Interviewer: The target is a Myxococcota glyoxylase of beta-lactamase superfamily II, or possibly one domain of it: MEVERTRHGPFERLSFAFGTPTGRSQHSVYRLGDTLIDAGGTVATAELLALLRERPPRRIVCTHQHEDHVGNIAAIRRAFGDLPVYVPRQHVPIVTTTARIPEYRAVYWGHPEPSGPVEPYDPGAVFEDSSVALEAVLTPGHTPHHITFVARDGAASYALTGDLYTSRPLEGWFESAADDMVASLRRVAARAPDLVVLPTHGRIKPDGARVLSDMADWIDREAERIHEAAERLATRDPRALAAAVYAELGPDIADLGSGGEISRAGFVRSILAPNRGLPVDPP

The starting design is a 92-residue minibinder: MSKKIKLIRKIILDEGNKDIDFFLEKMLEFGFMTKEDKEEHREKFKKLLEALNEFEKNRTKETEKKLEKALDEFEDFLVRLSETKKFKKKTQ

In silico complex, binder last:
Amino acid sequence: MEVERTRHGPFERLSFAFGTPTGRSQHSVYRLGDTLIDAGGTVATAELLALLRERPPRRIVCTHQHEDHVGNIAAIRRAFGDLPVYVPRQHVPIVTTTARIPEYRAVYWGHPEPSGPVEPYDPGAVFEDSSVALEAVLTPGHTPHHITFVARDGAASYALTGDLYTSRPLEGWFESAADDMVASLRRVAARAPDLVVLPTHGRIKPDGARVLSDMADWIDREAERIHEAAERLATRDPRALAAAVYAELGPDIADLGSGGEISRAGFVRSILAPNRGLPVDPP
Amino acid sequence: MSKKIKLIRKIILDEGNKDIDFFLEKMLEFGFMTKEDKEEHREKFKKLLEALNEFEKNRTKETEKKLEKALDEFEDFLVRLSETKKFKKKTQ
């Protein structure tokens, strides 16, 4: 496990990574003073707790319910004592009860632990620390009710985007609604021309507004290609369309390894017939 | 140069991904691989890295063809591994 600790304005980035055959598995949590933003996956519990030990956080705010963002809430409480934890209202049942995820996800992130009691919050909530206000902005697309935190520190603006932004979206498309994602990317990009993006997965983006807009534009162009293929081939079957449009990329290994949960066909489906419901059961 | 080769070059060369031992230990721990599967995965990935390095050092049709073959063999292994019942036994 590679561990990296860097500073970006008022934020500290705690990054955990290891190599995979198709790239790196990497995730970050961020820190603003005494506020921890997300809690990481249990794959990195020991490393995270070691980084927090000198100055334990006094609260946690979460972007969404996935295991690589909420996995260590219980471990942090055991190590450093109880503290306030804030999650999006609709995510509370998942965060407080989920102890098992599909094994193919647990290989990368670890099985989460049920968090214990948490406080719900709604979009528009503000979390202040170190003279910085984190504003909760509704950014669905990756999953329903996903939150991006936006902050200003002097003349600089920051977006803690969670899973709104990824650098290779087709290779890891998961539980997404493409139209919601495009709208959310553009909404956050419009917050400031000098926006710095602090993603959970990948490198810091100092030209964040352009990077978010480029991803939104890419999704729109792929959606056009998919709609054109659907007309040409007289089908709306996501598997047939993915096979036709993305044939030159070779076999979809992520699809085979995830039982269809991460797939090019899922990307096509997210364009043609998006599902906006929260998952209720593990596969 | 095919799109598939452009992608794998970007991942390995630009992202510096040359050591997958942590991932392989996790796959073994979770029961997705036997020890024999893990060793085969390591060998095929090593052959892919070697073919990639040869192509980067000397970009010819021969080195590109060798890289494509190594990539095809690695992908065939991953497909075979995914099609075994190893991924299906965890909940059923």

How does it sit?

Designer: Its second helix lies across the target's Phe18, Pro21 and Val107, with binder Phe23 touching all three. Its first helix forms salt bridges with target Glu248 and Arg168, and its fourth rests against target Pro251, Ile253 and Leu256. All structures and outcomes here come from computation, not experiment.

Interviewer: F30K+K90F: good idea or bad idea for binding?

Designer: Good idea; predicted affinity rises sharply, and this becomes the parent, the design we build on. In helix 5, Lys90 only grazes target Tyr104, whereas Phe90 nestles against Glu103, Tyr104, Val107 and Gly257 and forms a backbone hydrogen bond with Tyr104. In helix 2, Lys30 gives up most of the phenylalanine's packing but brings a positive charge near target Glu103. This design alone cannot divide the credit.

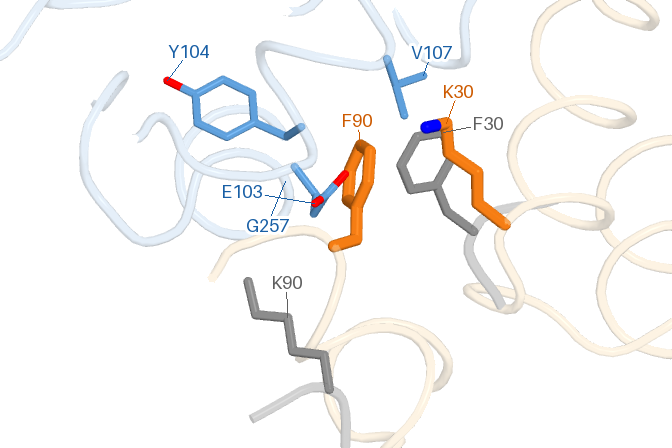
F30K+K90F near target Glu103, Tyr104, Val107 and Gly257, with old side chains gray, new ones orange and target residues blue. Each close-up shows one of several predicted models, with close polar atoms joined by dashes; the discussion ignores those that don't recur across predictions.

Interviewer: In which direction does F23L+F90L push binding?

Designer: Steeply downward, in the prediction. Leu23 keeps its predecessor's target neighbours, but Leu90 no longer reaches target Val107 or Gly257, and binder Asp19 loses a backbone hydrogen bond. Leucine probably fills these sites less fully than a flat ring, though either mutation could be responsible.

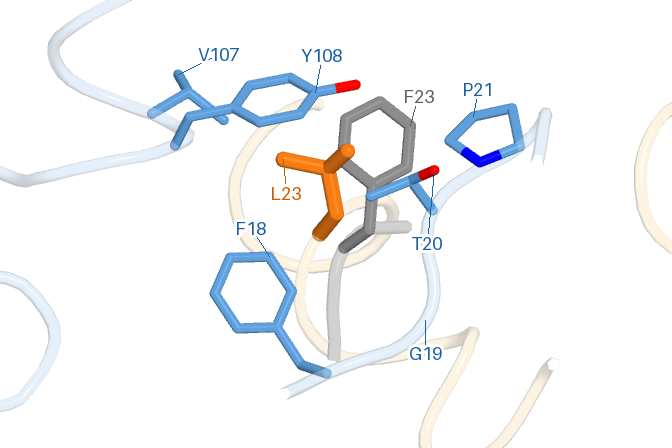
F23L among target Phe18, Pro21, Val107 and Tyr108.

Interviewer: Is L78G harmful or helpful to the complex?

Designer: It is predicted to be very harmful. Leu78, in helix 4, touches target Pro21 and Ile253. Glycine removes that side chain and may loosen the helix, but the variant cannot be placed reliably on the target, so its contacts are unknown.

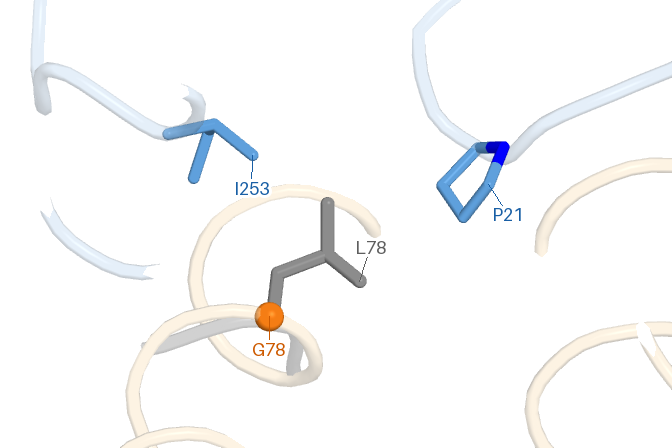
L78G beside target Pro21 and Ile253.

Interviewer: Should S82W bind worse than the parent?

Designer: Yes, worse is the prediction. Ser82, in helix 4, touches target Leu256, and tryptophan adds Ile253 and Gly257. Meanwhile binder Ile20 loses target Pro21, so the bulky ring may disturb the fit elsewhere.

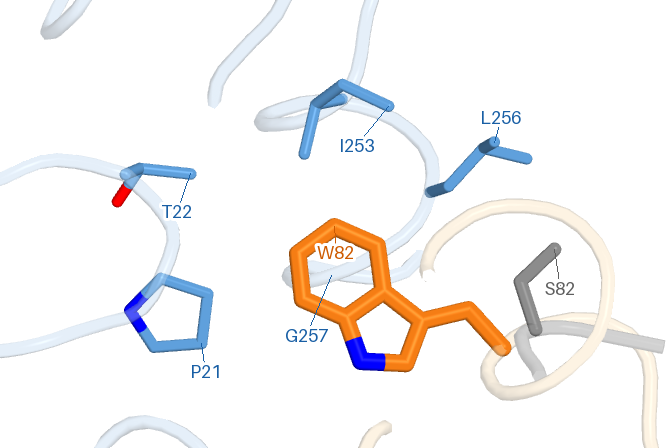
S82W near target Ile253, Leu256 and Gly257.

Interviewer: Does I20T+F45Y sacrifice binding strength?

Designer: No, predicted strength is about the same, and the parent stays. At binder position 20 in helix 2, threonine keeps target Gly19 and Thr20 but loses Pro21. At position 45 in helix 3, either ring only skims that target loop, which may explain the tolerance.

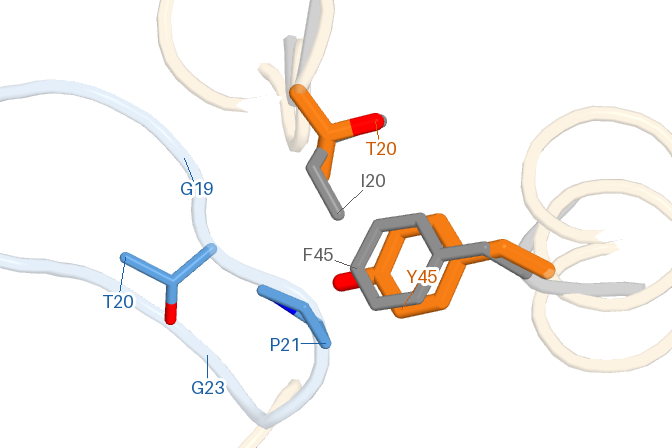
I20T+F45Y around target Gly19, Thr20, Pro21 and Gly23.

Interviewer: How would you characterise the impact of K30L on the bound state?

Designer: The modelled bound state is greatly destabilised. Binder Lys30 lightly brushes target Glu103 and Val107, and leucine brushes only Val107. Such faint contacts hardly explain the drop; I suspect the loss of electrostatic attraction to Glu103.

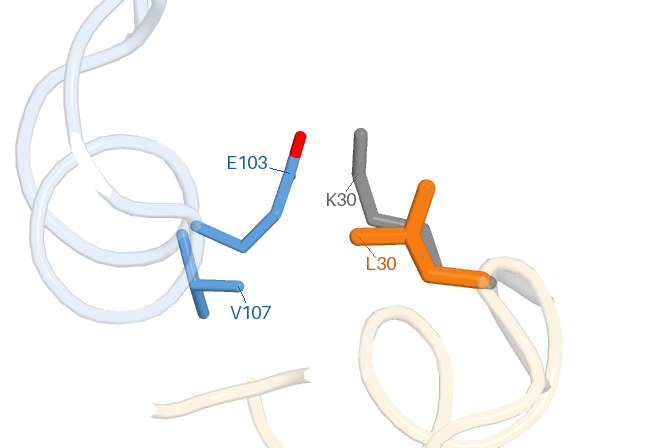
K30L beside target Glu103 and Val107.

Interviewer: Is T91V a good idea or a bad one?

Designer: Neither, really. Predicted binding holds steady, and Thr91 stays. Both side chains lie against target Gly257, Ser258 and Gly259 from helix 5. They have similar shapes, so the threonine hydroxyl appears dispensable.

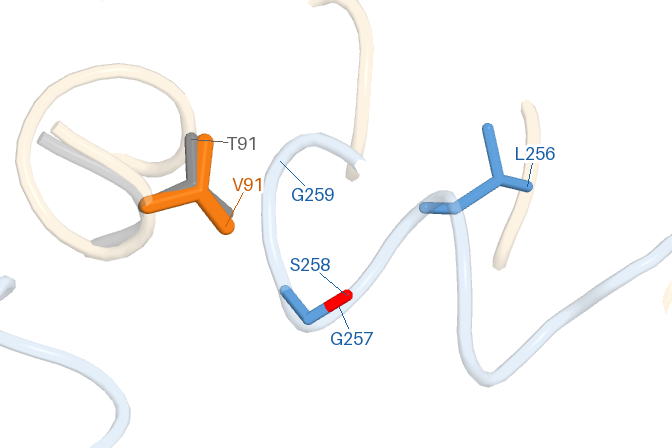
T91V beside target Gly257, Ser258 and Gly259.

Interviewer: Which way does F22W+T91Y move binding?

Designer: Downward, by the calculation. In helix 2, Trp22 keeps target Phe18 and Val43 but loses Met1. Binder Tyr91 keeps target Ser258 and Gly259 but loses Gly257. One or both may be too large, and new hydrogen bonds from binder Asn17 do not compensate.

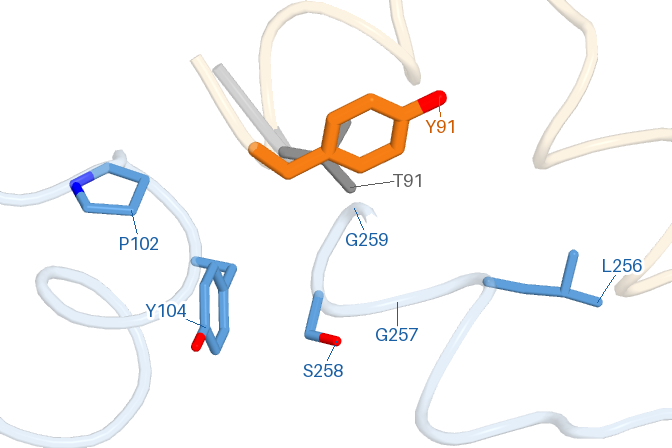
T91Y near target Tyr104, Gly257, Ser258 and Gly259.

Interviewer: Does K4L+I11S help or harm the complex?

Designer: It is expected to harm it. Both mutations are in helix 1. Leu4 touches target Leu249, as lysine does, while Ser11 trades isoleucine's packing against target Arg168 for a hydrogen bond to the target's Thr22 backbone. That may be a poor exchange, but neither mutation is isolated.

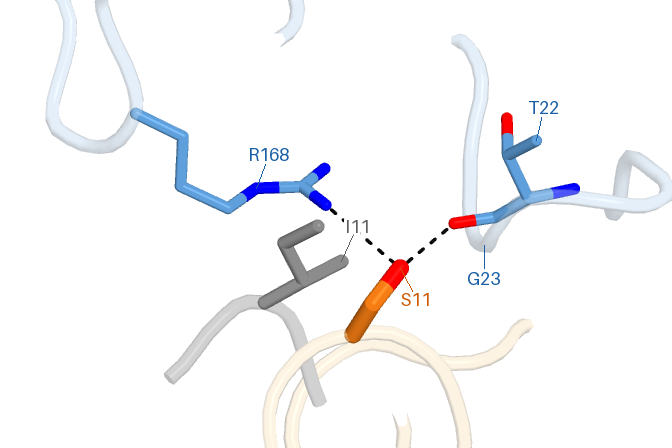
I11S near target Thr22, Gly23 and Arg168.

Interviewer: In deciding what to keep, should we expect K4I+K18Y to bind worse than the parent?

Designer: Yes, expect weaker binding. In the binder's loop, Tyr18 replaces a salt bridge to target Glu2 with packing across Glu2, Ala17, Phe18 and Arg24. Binder Ile4 nearly loses touch with target Leu249. The cost could lie at either position.

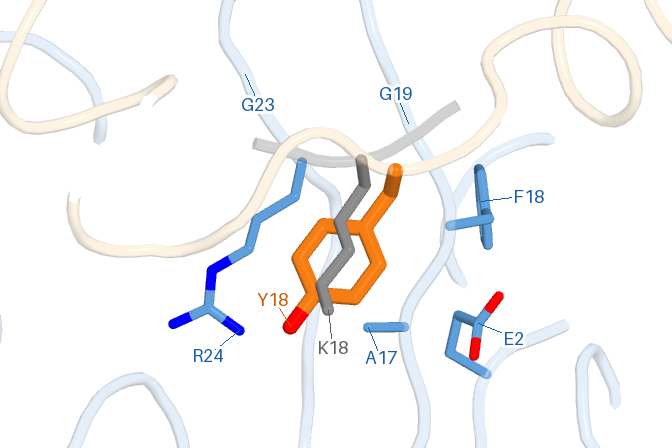
K18Y among target Glu2, Ala17, Phe18 and Arg24.

Interviewer: Does E15Y+F87I give up binding strength?

Designer: Yes, a great deal of predicted strength. In helix 1, Tyr15 gains a hydrogen bond to target Ser167 but forfeits the salt bridge to Arg168 and a backbone hydrogen bond to Arg24. In helix 5, Phe87 rests on target Gly257, while Ile87 finds no lasting partner. Both losses plausibly matter.

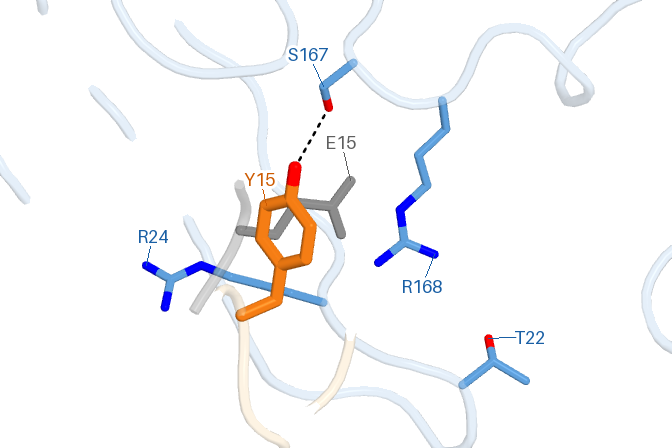
E15Y near target Arg24, Ser167 and Arg168.

Interviewer: What does K3R+F23K do to the bound state?

Designer: It destabilises the modelled complex, and the binder shifts. In helix 1, Arg3 keeps the salt bridge to target Glu248 and adds one to Glu222, but approaches the positive Arg225. Binder Lys23 retains only target Phe18, losing Pro21, Val107 and Tyr108. A charge probably suits that hydrophobic patch poorly, though Arg3 may contribute.

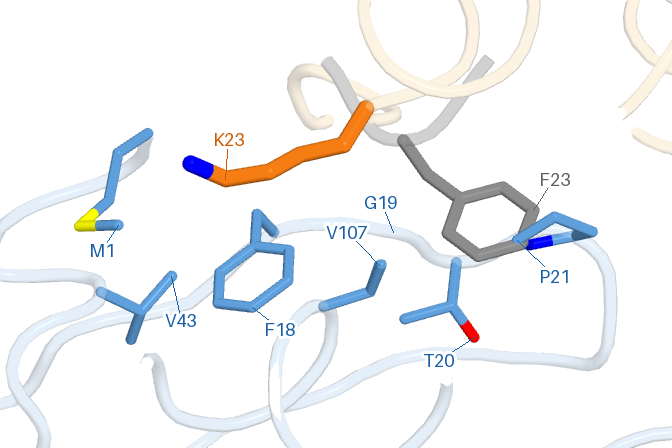
F23K near target Phe18, Pro21 and Val107.

Interviewer: I20P+F45Y: good idea or bad?

Designer: Good; computed affinity rises, and this is the new parent. Binder Pro20 touches only target Thr20, dropping Gly19 and Pro21, while binder Tyr45 now settles against target Thr22. The same tyrosine paired with I20T is neutral, so proline seems to matter, alone or with it. Its rigidity may suit the start of helix 2.

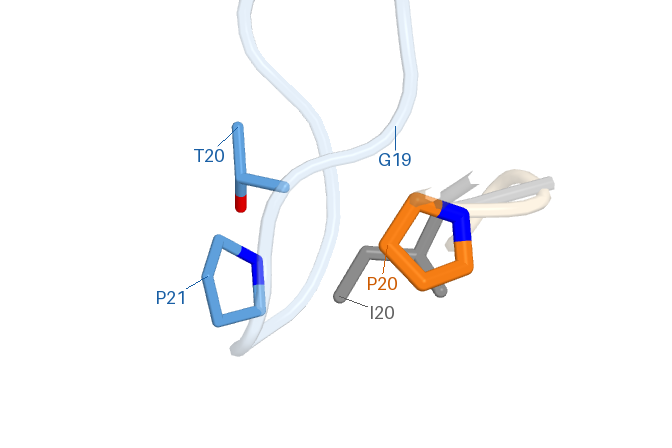
I20P beside target Gly19, Thr20 and Pro21.

Interviewer: Is H41Y+V79Q helpful or harmful?

Designer: Harmful, according to the prediction. In helix 3, His41 hydrogen-bonds to the backbone of target Pro21; tyrosine keeps the packing but loses that bond. In helix 4, Gln79 keeps target Leu256 but loses valine's contact with Pro251. Either loss could account for it.

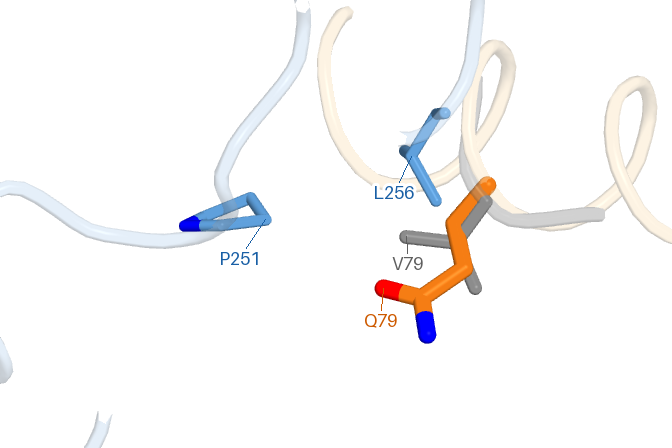
V79Q beside target Pro251 and Leu256.

Interviewer: Should Y45W bind worse than the parent?

Designer: No, it is predicted to bind about equally, so binder Tyr45 stays. Tryptophan keeps target Thr22 and adds Gly23, while binder Asn17 loses that glycine. There seems to be room for a larger ring, but little reward.

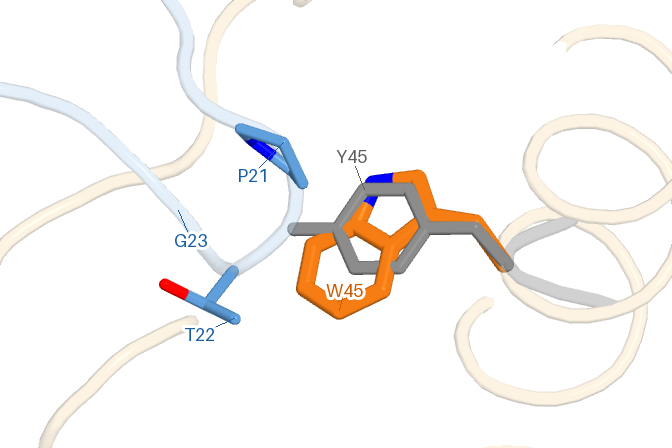
Y45W near target Pro21, Thr22 and Gly23.

Interviewer: Does K18M sacrifice binding strength?

Designer: No, predicted strength improves, and the mutation is kept. In this parent, Lys18 touches target Glu2 and Phe18 without a salt bridge. Methionine preserves those contacts and the backbone hydrogen bond to target Gly23, and adds Ala17 and Arg24. Tyrosine reaches the same side chains in a weaker design, so flexibility may help, but that design also carries K4I and has a different parent.

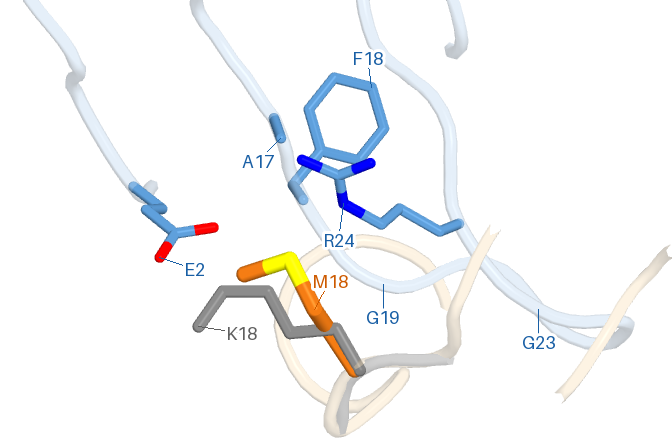
K18M among target Glu2, Ala17, Phe18, Gly23 and Arg24.

Interviewer: Which design comes out best overall?

Designer: The one carrying K18M+I20P+F30K+F45Y+K90F, predicted to bind far better than the start: MSKKIKLIRKIILDEGNMDPDFFLEKMLEKGFMTKEDKEEHREKYKKLLEALNEFEKNRTKETEKKLEKALDEFEDFLVRLSETKKFKKFTQ

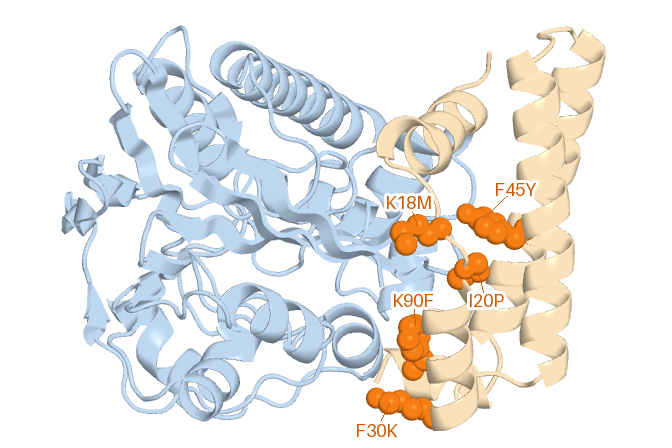
The final complex, target pale blue and binder pale orange, with side chains that differ from the start as orange spheres.

Interviewer: So what does this target want from a binder?

Designer: The predictions favor phenylalanine at binder position 23, against target Phe18, Pro21, Val107 and Tyr108, and at 90, against target Tyr104 and Val107. They favor hydrophobic Leu78 and Val79 on the binder, facing target Pro251, Ile253 and Leu256. Along the target's stretch from Ala17 to Arg24, they favor a binder with flexible Met18, rigid Pro20, hydrogen-bonding His41 and an aromatic ring at 45. They also favor matched charges: in the final model, binder Lys30 pairs with target Glu103, and binder Glu15 with target Arg168.

The clearest things to avoid in the binder are glycine at 78, leucine at 30 and tryptophan at 82, each seen alone. Paired mutations argue more tentatively against losing the rings at 23, 87 and 90, enlarging 22 and 91, or replacing Lys4, Ile11, Glu15, His41 and Val79. Touching more of the target does not by itself improve predicted binding.